# Side-chain edits to a nanobody against RsiV

The site on the anti-sigma-V factor RsiV, from Bacillales, posed a problem of mixed chemistry. Its loops set histidines and acidic side chains among leucines and aromatic rings, so a binder had to cover greasy surface without leaving polar groups unpaired. All structures and changes in binding were computed, and none was confirmed by measurement.

Target sequence: MKVSFPLPVQTIRFQAEGVRVYAPAVSGLTDSNVQNKINQTIEMQTKTLMNEQGYPKQASNLEMTGSYEIKTNQRAVLSLCLRNYAYIQGHAHGLTIIRSLTANTATGRFYLLHELFKPGSEYVTKISELIRIQIKERELPLLEPFAGIWPDQEFYISDKALVIYFQAYEITPYYVGLPMFPIPVYTLHNLIEEKSPLGAMLAE

Starting nanobody: QVQLVESGGGLVQAGGSLRLSCAASGFTIRYAYVAWYRQAPGKEREWVAAITGYTGRTKYADSVKGRFTISRDNAKNTVYLQMNSLKPEDTAVYYCYVSSEDDYWGQGTQVTVSA

Computed backbone of the complex, before any changes:
């Protein structure tokens, strides 16, 4: 039995008064346990994000809109972003949070940033330096001097790029939004764990 | 309306401890950038510590690392600065700063550390 990429993606809806949140579910995997694990993880993460942004505890005062983007669906790698906007009445503005998920669809394993790299590699230092160059070139306003990324900084994979991003207010003022820093995978090739989802992007 | 109220300052002997509080209204601190700054007489305002919004990650100036801890209580919409092993050099007015759509500053709370 063969798996064909990209995997089919269906939209799951979580709806209530003032709340409209969409999340993906994948199909077309031959191992139903792996498929269920992936879809259950995405659902759990979607519901957790909704809860963190006020649903259902603040439901009477809440407007919430959630969407998703598939960033990679190739080479047994699924990388996606859940984008969730929430506004609580009486607050100065709403807030968008992006939660990203990256999985190997052959195993159903989800990955943190450090798991994309060889143990003991200096990926934090290398990625932080590449981001500092982009901050300078783009003249991004910063809330404080950039101290580098955390070992498990939020990321997604978009084809041949590792995209590191920060939530609103993490390193930049609100009007900048969520700053994103694409890094070509070839610049990291010697640090990458070859069996990881990022290693899969090194191939032609 | 964003409002920031600092408290917890005072006079303390060197080696002592204080906990500063910054209570916020008009936004949820869970998702904001919140920092403490300090300003000694005749000096420029100095960044001390920050807690970043959604992730809750913390950062510290080198001069306070290991002595100061920033934390937050989302239920009380309040950020704290626990200051231990205080030195006379820590004497300053401490300001709570929030970055949101605009920048907001508290009015400050005095910390005085006697020798």
């Amino acid at each position: 039995m063969k798996v064909s990429f990209p995997l089919p993606v269906q939209t799951i809806r979580f709806q209530a008064e003032g709340v409209r949140v969409y999340a993906p579910a994948v199909s077309g995997l031959t191992d139903s346990n792996v498929q269920n694990k992936i879809n259950q993880t995405i659902e759990m993460q979607t519901k957790t994000l909704m809860n963190e942004q006020g649903y259902p505890k603040q439901a009477s005062n809440l407007e919430m809109t959630g969407s998703y983007e598939i960033k990679t669906n190739q080479r047994a790698v699924l990388s996606l972003c859940l984008r969730n906007y929430a506004y609580i009445q009486g607050h100065a503005h709403g807030l968008t949070i992006i939660r990203s998920l990256t999985a190997n669809t052959a195993t159903g394993r989800f990955y943190l940033l450090h798991e994309l790299f060889k143990p003991g590699s200096e990926y934090v230092t290398k990625i932080s330096e590449l981001i500092r160059i982009q901050i300078k070139e783009r003249e991004l306003p910063l809330l404080e001097p950039f101290a580098g990324i955390w070992p498990d900084q939020e990321f997604y994979i978009s084809d041949k790029a590792l995209v590191i991003y920060f939530q609103a207010y993490e390193i930049t003022p609100y009007y900048v939004g969520l700053p994103m820093f694409p890094i070509p995978v070839y610049t990291l090739h010697n640090l990458i764990e070859e069996k990881s989802p990022l290693g899969a992007m090194l191939a032609e | 309306q964003v409002q920031l109220v600092e408290s917890g300052g005072g006079l303390v002997q060197a080696g002592g401890s204080l906990r500063l509080s910054c209570a916020a209204s008009g936004f949820t601190i869970r998702y904001a950038y919140v920092a403490w700054y300090r300003q000694a007489p005749g000096k420029e305002r100095e960044w001390v510590a920050a807690i970043t919004g959604y992730t809750g990650r913390t950062k510290y100036a080198d001069s306070v690392k290991g002595r100061f801890t920033i934390s937050r209580d989302n239920a009380k919409n309040t950020v704290y600065l626990q200051m231990n092993s205080l030195k006379p050099e820590d004497t300053a007015v401490y300001y709570c700063y929030v970055s949101s759509e605009d920048d907001y500053w508290g009015q400050g709370t005095q910390v005085t550390v006697s020798a």

Numbering runs sequentially along each chain and follows no antibody scheme. A script chose each step's edits and applied them to the parent sequence, the best design up to then.

## Step 1: G26Y + Y54L + R57W + K59S

Binder Gly26 in CDR1 had a backbone hydrogen bond with target Ala92. In CDR2, Tyr54 hydrogen-bonded to target Glu52 and Arg99, while Arg57 and Lys59 formed salt bridges with target Glu154 and Glu144. Predicted affinity fell sharply, and no reliable pose emerged. Losing both salt bridges may have contributed, but the edits could not be separated.

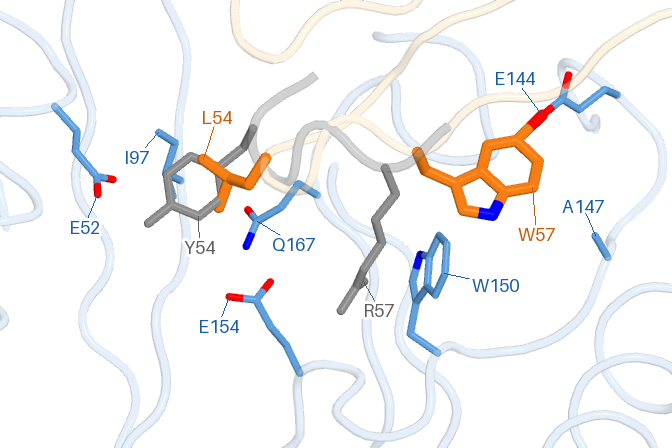
Y54L and R57W near target Glu52, Trp150 and Glu154, with old side chains gray, new ones orange and target residues blue. Dashes in these pictures mark polar contacts in a single prediction; the text counts only contacts that most of the models share.

## Step 2: T28N + A32L

In CDR1, Thr28 grazed target His91 and Ala32 grazed target Tyr169. The modelled interface became stronger, and this variant became the parent sequence. Asn28 now packed against His91 and Leu32 against Tyr169. The larger side chains probably closed gaps beside these rings, though neither edit was tested alone.

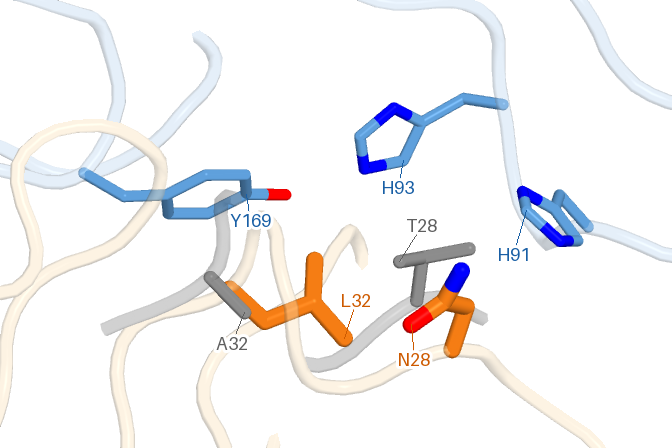
A32L and T28N with target His91, His93 and Tyr169.

## Step 3: Y31N + Y54S + T58I + E101L

Binder Tyr31 lay on target Leu95 and bonded to the Glu52 backbone, while Tyr54 engaged target Glu52, Ile97, Arg99 and Gln167. Thr58 brushed target Trp150, and Glu101 in CDR3 rested on target His93 and Tyr174. In silico this looked like an upgrade, and all four edits were carried forward.

Asn31 hydrogen-bonded to target His91 and Ser54 to the target Ala168 backbone, and both touched Leu95. Leu101 kept the contacts of Glu101, while Ile58 made no lasting contact. Binder Leu32 also reached target Ala92 and His93. Shedding two bulky rings may have let the loops settle closer, and leucine plausibly suited an aromatic patch better than a carboxylate did.

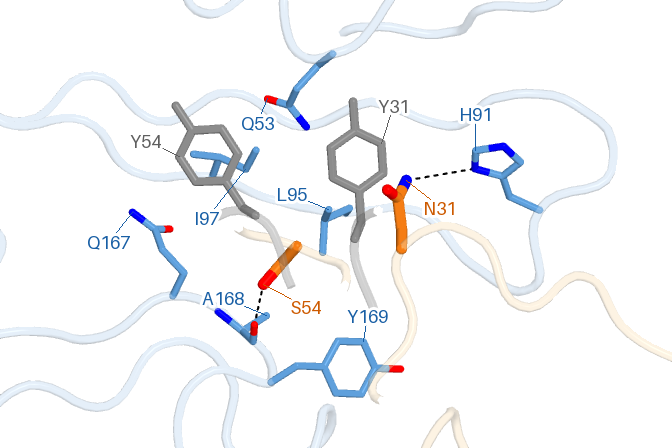
Y54S and Y31N with target His91, Leu95 and Ala168.

## Step 4: N28S + T55I

Binder Asn28 packed against target His91, and Thr55 in CDR2 against target Gln167. The computed interface was much less stable, so the parent sequence stayed. Ser28 only skimmed Gly90 and His91. Ile55 still met Gln167, but binder Ser54 lost target Leu95. Shorter reach at 28 or extra nonpolar bulk at 55 could have been responsible.

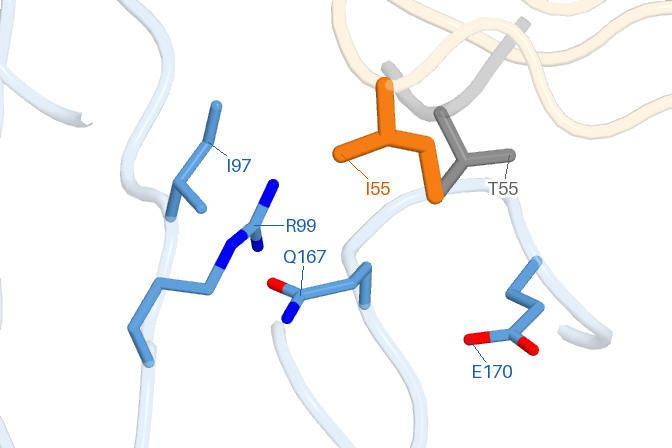
T55I with target Ile97, Arg99, Gln167 and Glu170.

## Step 5: L101F

Binder Leu101 sat against target His93 and Tyr174. Predicted affinity dropped steeply, and the edit was discarded. Phe101 touched the same residues, so the contacts did not explain the loss. A rigid ring may have fitted this spot less well than leucine.

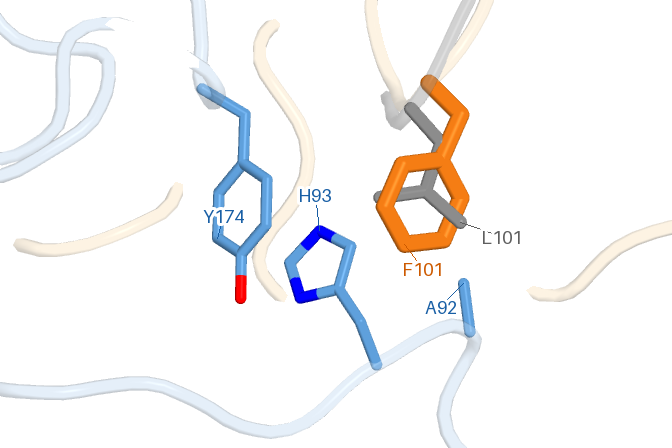
L101F with target Ala92, His93 and Tyr174.

## Step 6: L32V + T52Y + R57V + S99M

Binder Leu32 covered target Ala92, His93 and Tyr169, and Thr52 in CDR2 met target Tyr169 and Glu170. Arg57 lay on target Trp150 and now paired with Glu170, while Ser99 in CDR3 had a backbone hydrogen bond to Tyr169. The modelled interface became far weaker, with no dependable pose, and the parent sequence stood. Crowding near Tyr169 and the missing positive charge were both possible causes.

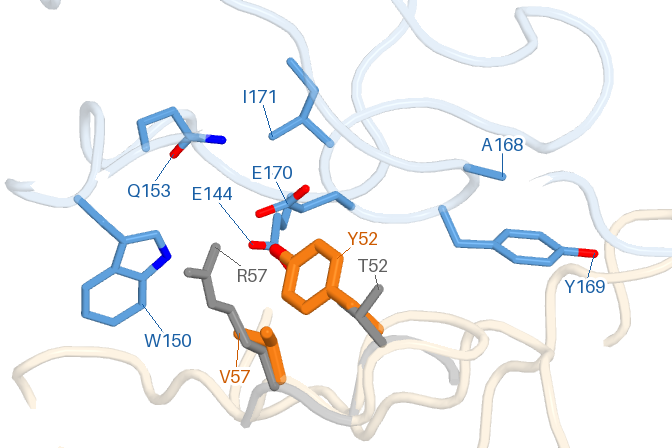
T52Y and R57V laid onto the parent's pose, near target Trp150, Tyr169 and Glu170.

## Step 7: N28T + S99L

Binder Asn28 rested on target His91, and the Ser99 backbone bonded to target Tyr169. In silico this was a major downgrade, and it was dropped. The complex could not be placed with confidence. Thr28 had been compatible with the starting pose, so suspicion fell more on Leu99, whose bulk may have displaced the backbone.

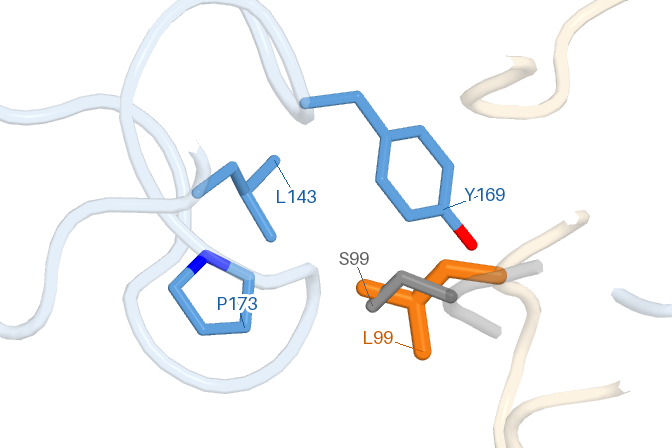
S99L with target Leu143, Tyr169 and Pro173.

## Step 8: L32Y + S54Q + R57N + S100L

Binder Leu32 and, loosely, Ser100 in CDR3 touched target Ala92, His93 and Tyr169. Ser54 bonded to the target Ala168 backbone, and Arg57 paired with target Glu170. The complex was predicted to be far less stable, and the variant was set aside without a credible pose. Three side chains had grown and a salt bridge partner had gone, leaving the cause unresolved.

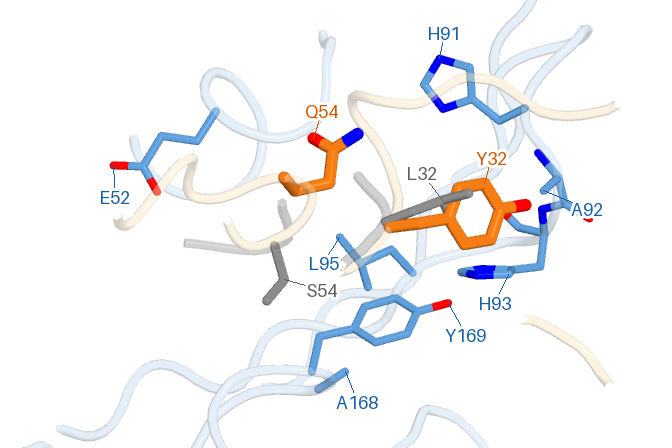
S54Q and L32Y laid onto the parent's pose, near target His93, Leu95, Ala168 and Tyr169.

## Step 9: S54V + S100Y

Binder Ser54 touched target Leu95 and bonded to Ala168, while Ser100 skirted target Ala92, His93, Tyr169 and Tyr174. Predicted affinity went down heavily, and neither edit was kept. No convincing pose was found. Valine had no hydroxyl to offer the target backbone, and tyrosine may have overfilled the space at 100.

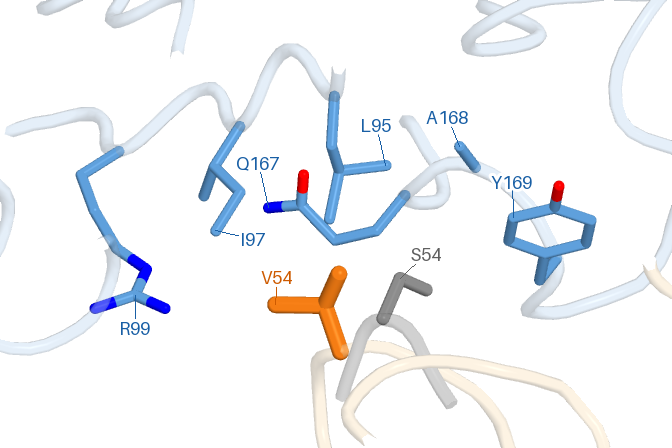
S54V with target Leu95, Ile97 and Ala168.

## Step 10: N31Y

Binder Asn31 hydrogen-bonded to target His91 and packed against Leu95. With tyrosine restored, the modelled interface became weaker, and Asn31 was retained. Tyr31 touched both residues without the hydrogen bond. Binder Arg30 lost His91, although Tyr33 and Lys59 gained packing on target Glu144 and Trp150. The ring may have shifted how CDR1 sat, and this isolated reversal supported Y31N as part of the gain in step 3.

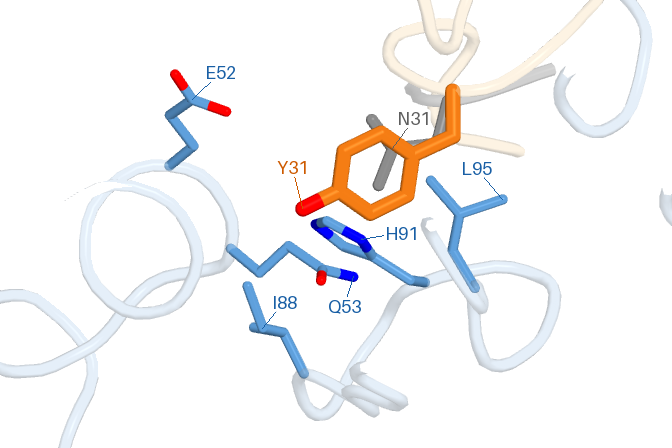
N31Y with target Glu52, His91 and Leu95.

## Step 11: R30P + Y33A + Y97K + S100K

In CDR1, Arg30 lay against target His91, and Tyr33 packed on target Leu143 and Tyr169 while hydrogen-bonding to Glu144 and the Leu143 backbone. Tyr97 in CDR3 also touched Leu143, and Ser100 lightly met the patch around target His93. Computationally this was a severe downgrade, with no trustworthy pose, and it was rejected. Stripping two rings from Leu143 was one likely cost among several.

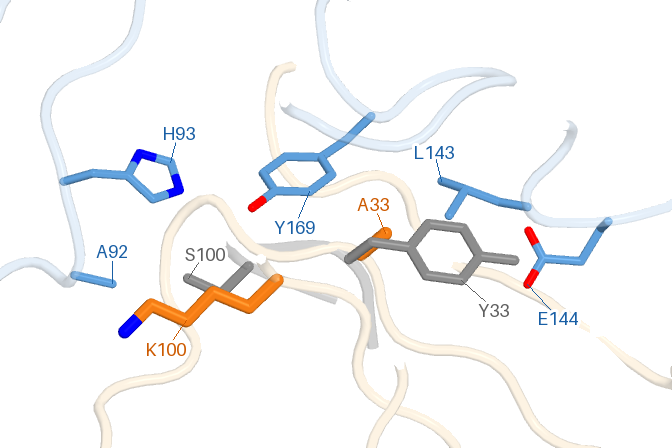
Y33A and S100K with target His93, Leu143, Glu144 and Tyr169.

## Step 12: R30T

Binder Arg30 packed against target His91, with no salt bridge. The computed interface was more stable, and the variant became the parent sequence. Thr30 kept the contact, perhaps more cheaply than a long, flexible, charged side chain could. Binder Asn31 lost its hydrogen bond to His91, suggesting that this bond was dispensable.

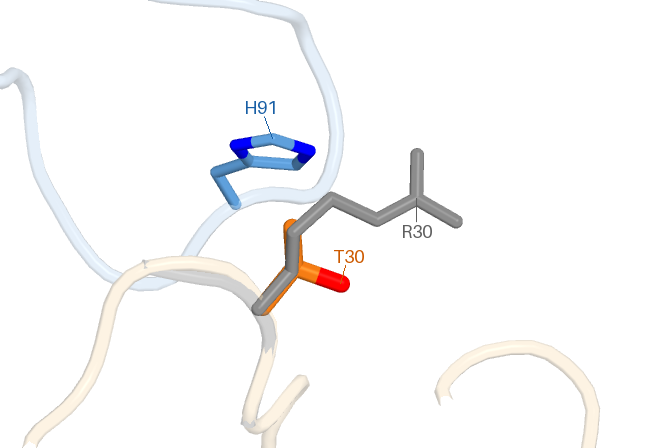
R30T beside target His91.

## Step 13: Y33E

Binder Tyr33 lay across target Leu143 and Tyr169 and hydrogen-bonded to Glu144. Predicted affinity fell a long way, so Tyr33 stayed. Glu33 held no lasting contact, and the nanobody adopted a different pose. The edit had removed aromatic packing and probably set a negative charge against Glu144.

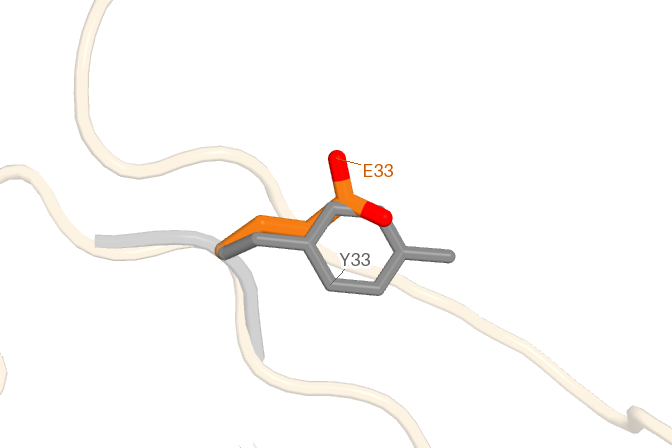
Y33E with the parent laid onto the new pose, where no target residue is close enough to draw.

## Step 14: T30S + S54I

Binder Thr30 touched target His91, while Ser54 met target Leu95 and bonded to the Ala168 backbone. The modelled interface became much weaker, and both edits were dropped. Ser30, lacking threonine's methyl group, lost steady contact. Ile54 packed against target Leu95, Ile97 and Ala168 but made no hydrogen bond. The added packing apparently did not repay these losses.

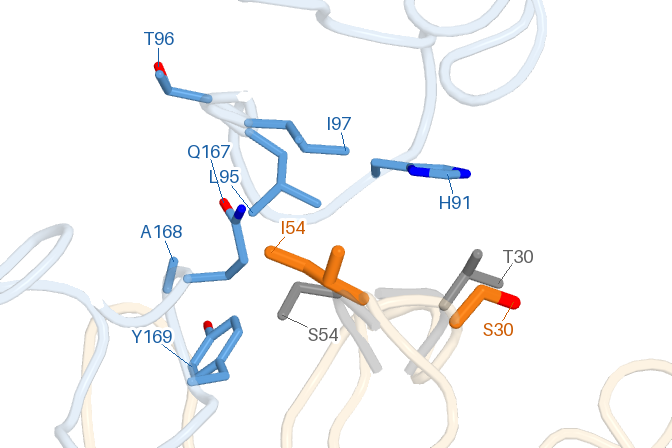
S54I and T30S with target His91, Leu95, Ile97 and Ala168.

## Step 15: T30D + Y33V + T55V + L101F

Binder Thr30 met target His91, Tyr33 engaged target Leu143, Glu144 and Tyr169, Thr55 touched target Gln167, and Leu101 lay on target His93 and Tyr174. In silico this was a large downgrade, and the parent sequence remained. No reliable pose formed. L101F and a different replacement of Tyr33 had each been costly alone, so little could be learned about positions 30 and 55.

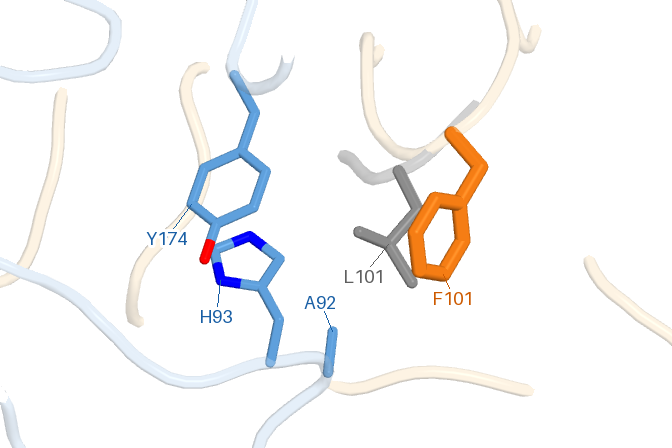
L101F laid onto the parent's pose, with target Ala92, His93 and Tyr174.

## The resulting design

The best design came from step 12 and carried T28N + R30T + Y31N + A32L + Y54S + T58I + E101L. Its interface was modelled with confidence, and its predicted binding was far better than that of the starting nanobody.

Final sequence: QVQLVESGGGLVQAGGSLRLSCAASGFNITNLYVAWYRQAPGKEREWVAAITGSTGRIKYADSVKGRFTISRDNAKNTVYLQMNSLKPEDTAVYYCYVSSLDDYWGQGTQVTVSA

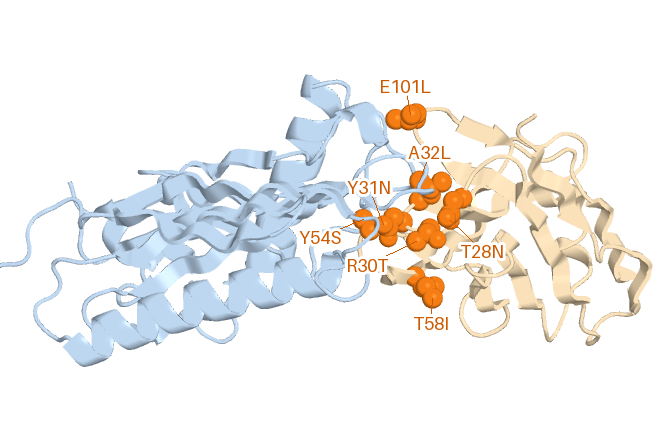
The final complex, with the target pale blue, the binder pale orange and side chains that differ from the start as orange spheres.

## What this target wants

Single edits gave the firmest evidence. The predictions favored binder Tyr33, with its ring on target Leu143 and Tyr169 and its hydroxyl toward Glu144. Around target His91 and Leu95 they favored compact polar residues, threonine over arginine at 30 and asparagine over tyrosine at 31. Against target His93 and Tyr174, they preferred leucine to phenylalanine at 101.

Combined edits gave weaker support to binder Asn28 on target His91, Leu32 on His93 and Tyr169, and a hydroxyl at 54 for the Ala168 backbone. The modelled interface also included salt bridges from binder Arg57 and Lys59 to target Glu170 and Glu144, and framework contacts from Tyr37 and Trp47 to the target's Leu143 to Pro145 loop.

The predictions argued against an acid at 33 and aromatic rings at 31 or 101. More tentatively, they disfavored removing Arg57, placing nonpolar residues at 54 or 55, and enlarging Ser99 or Ser100.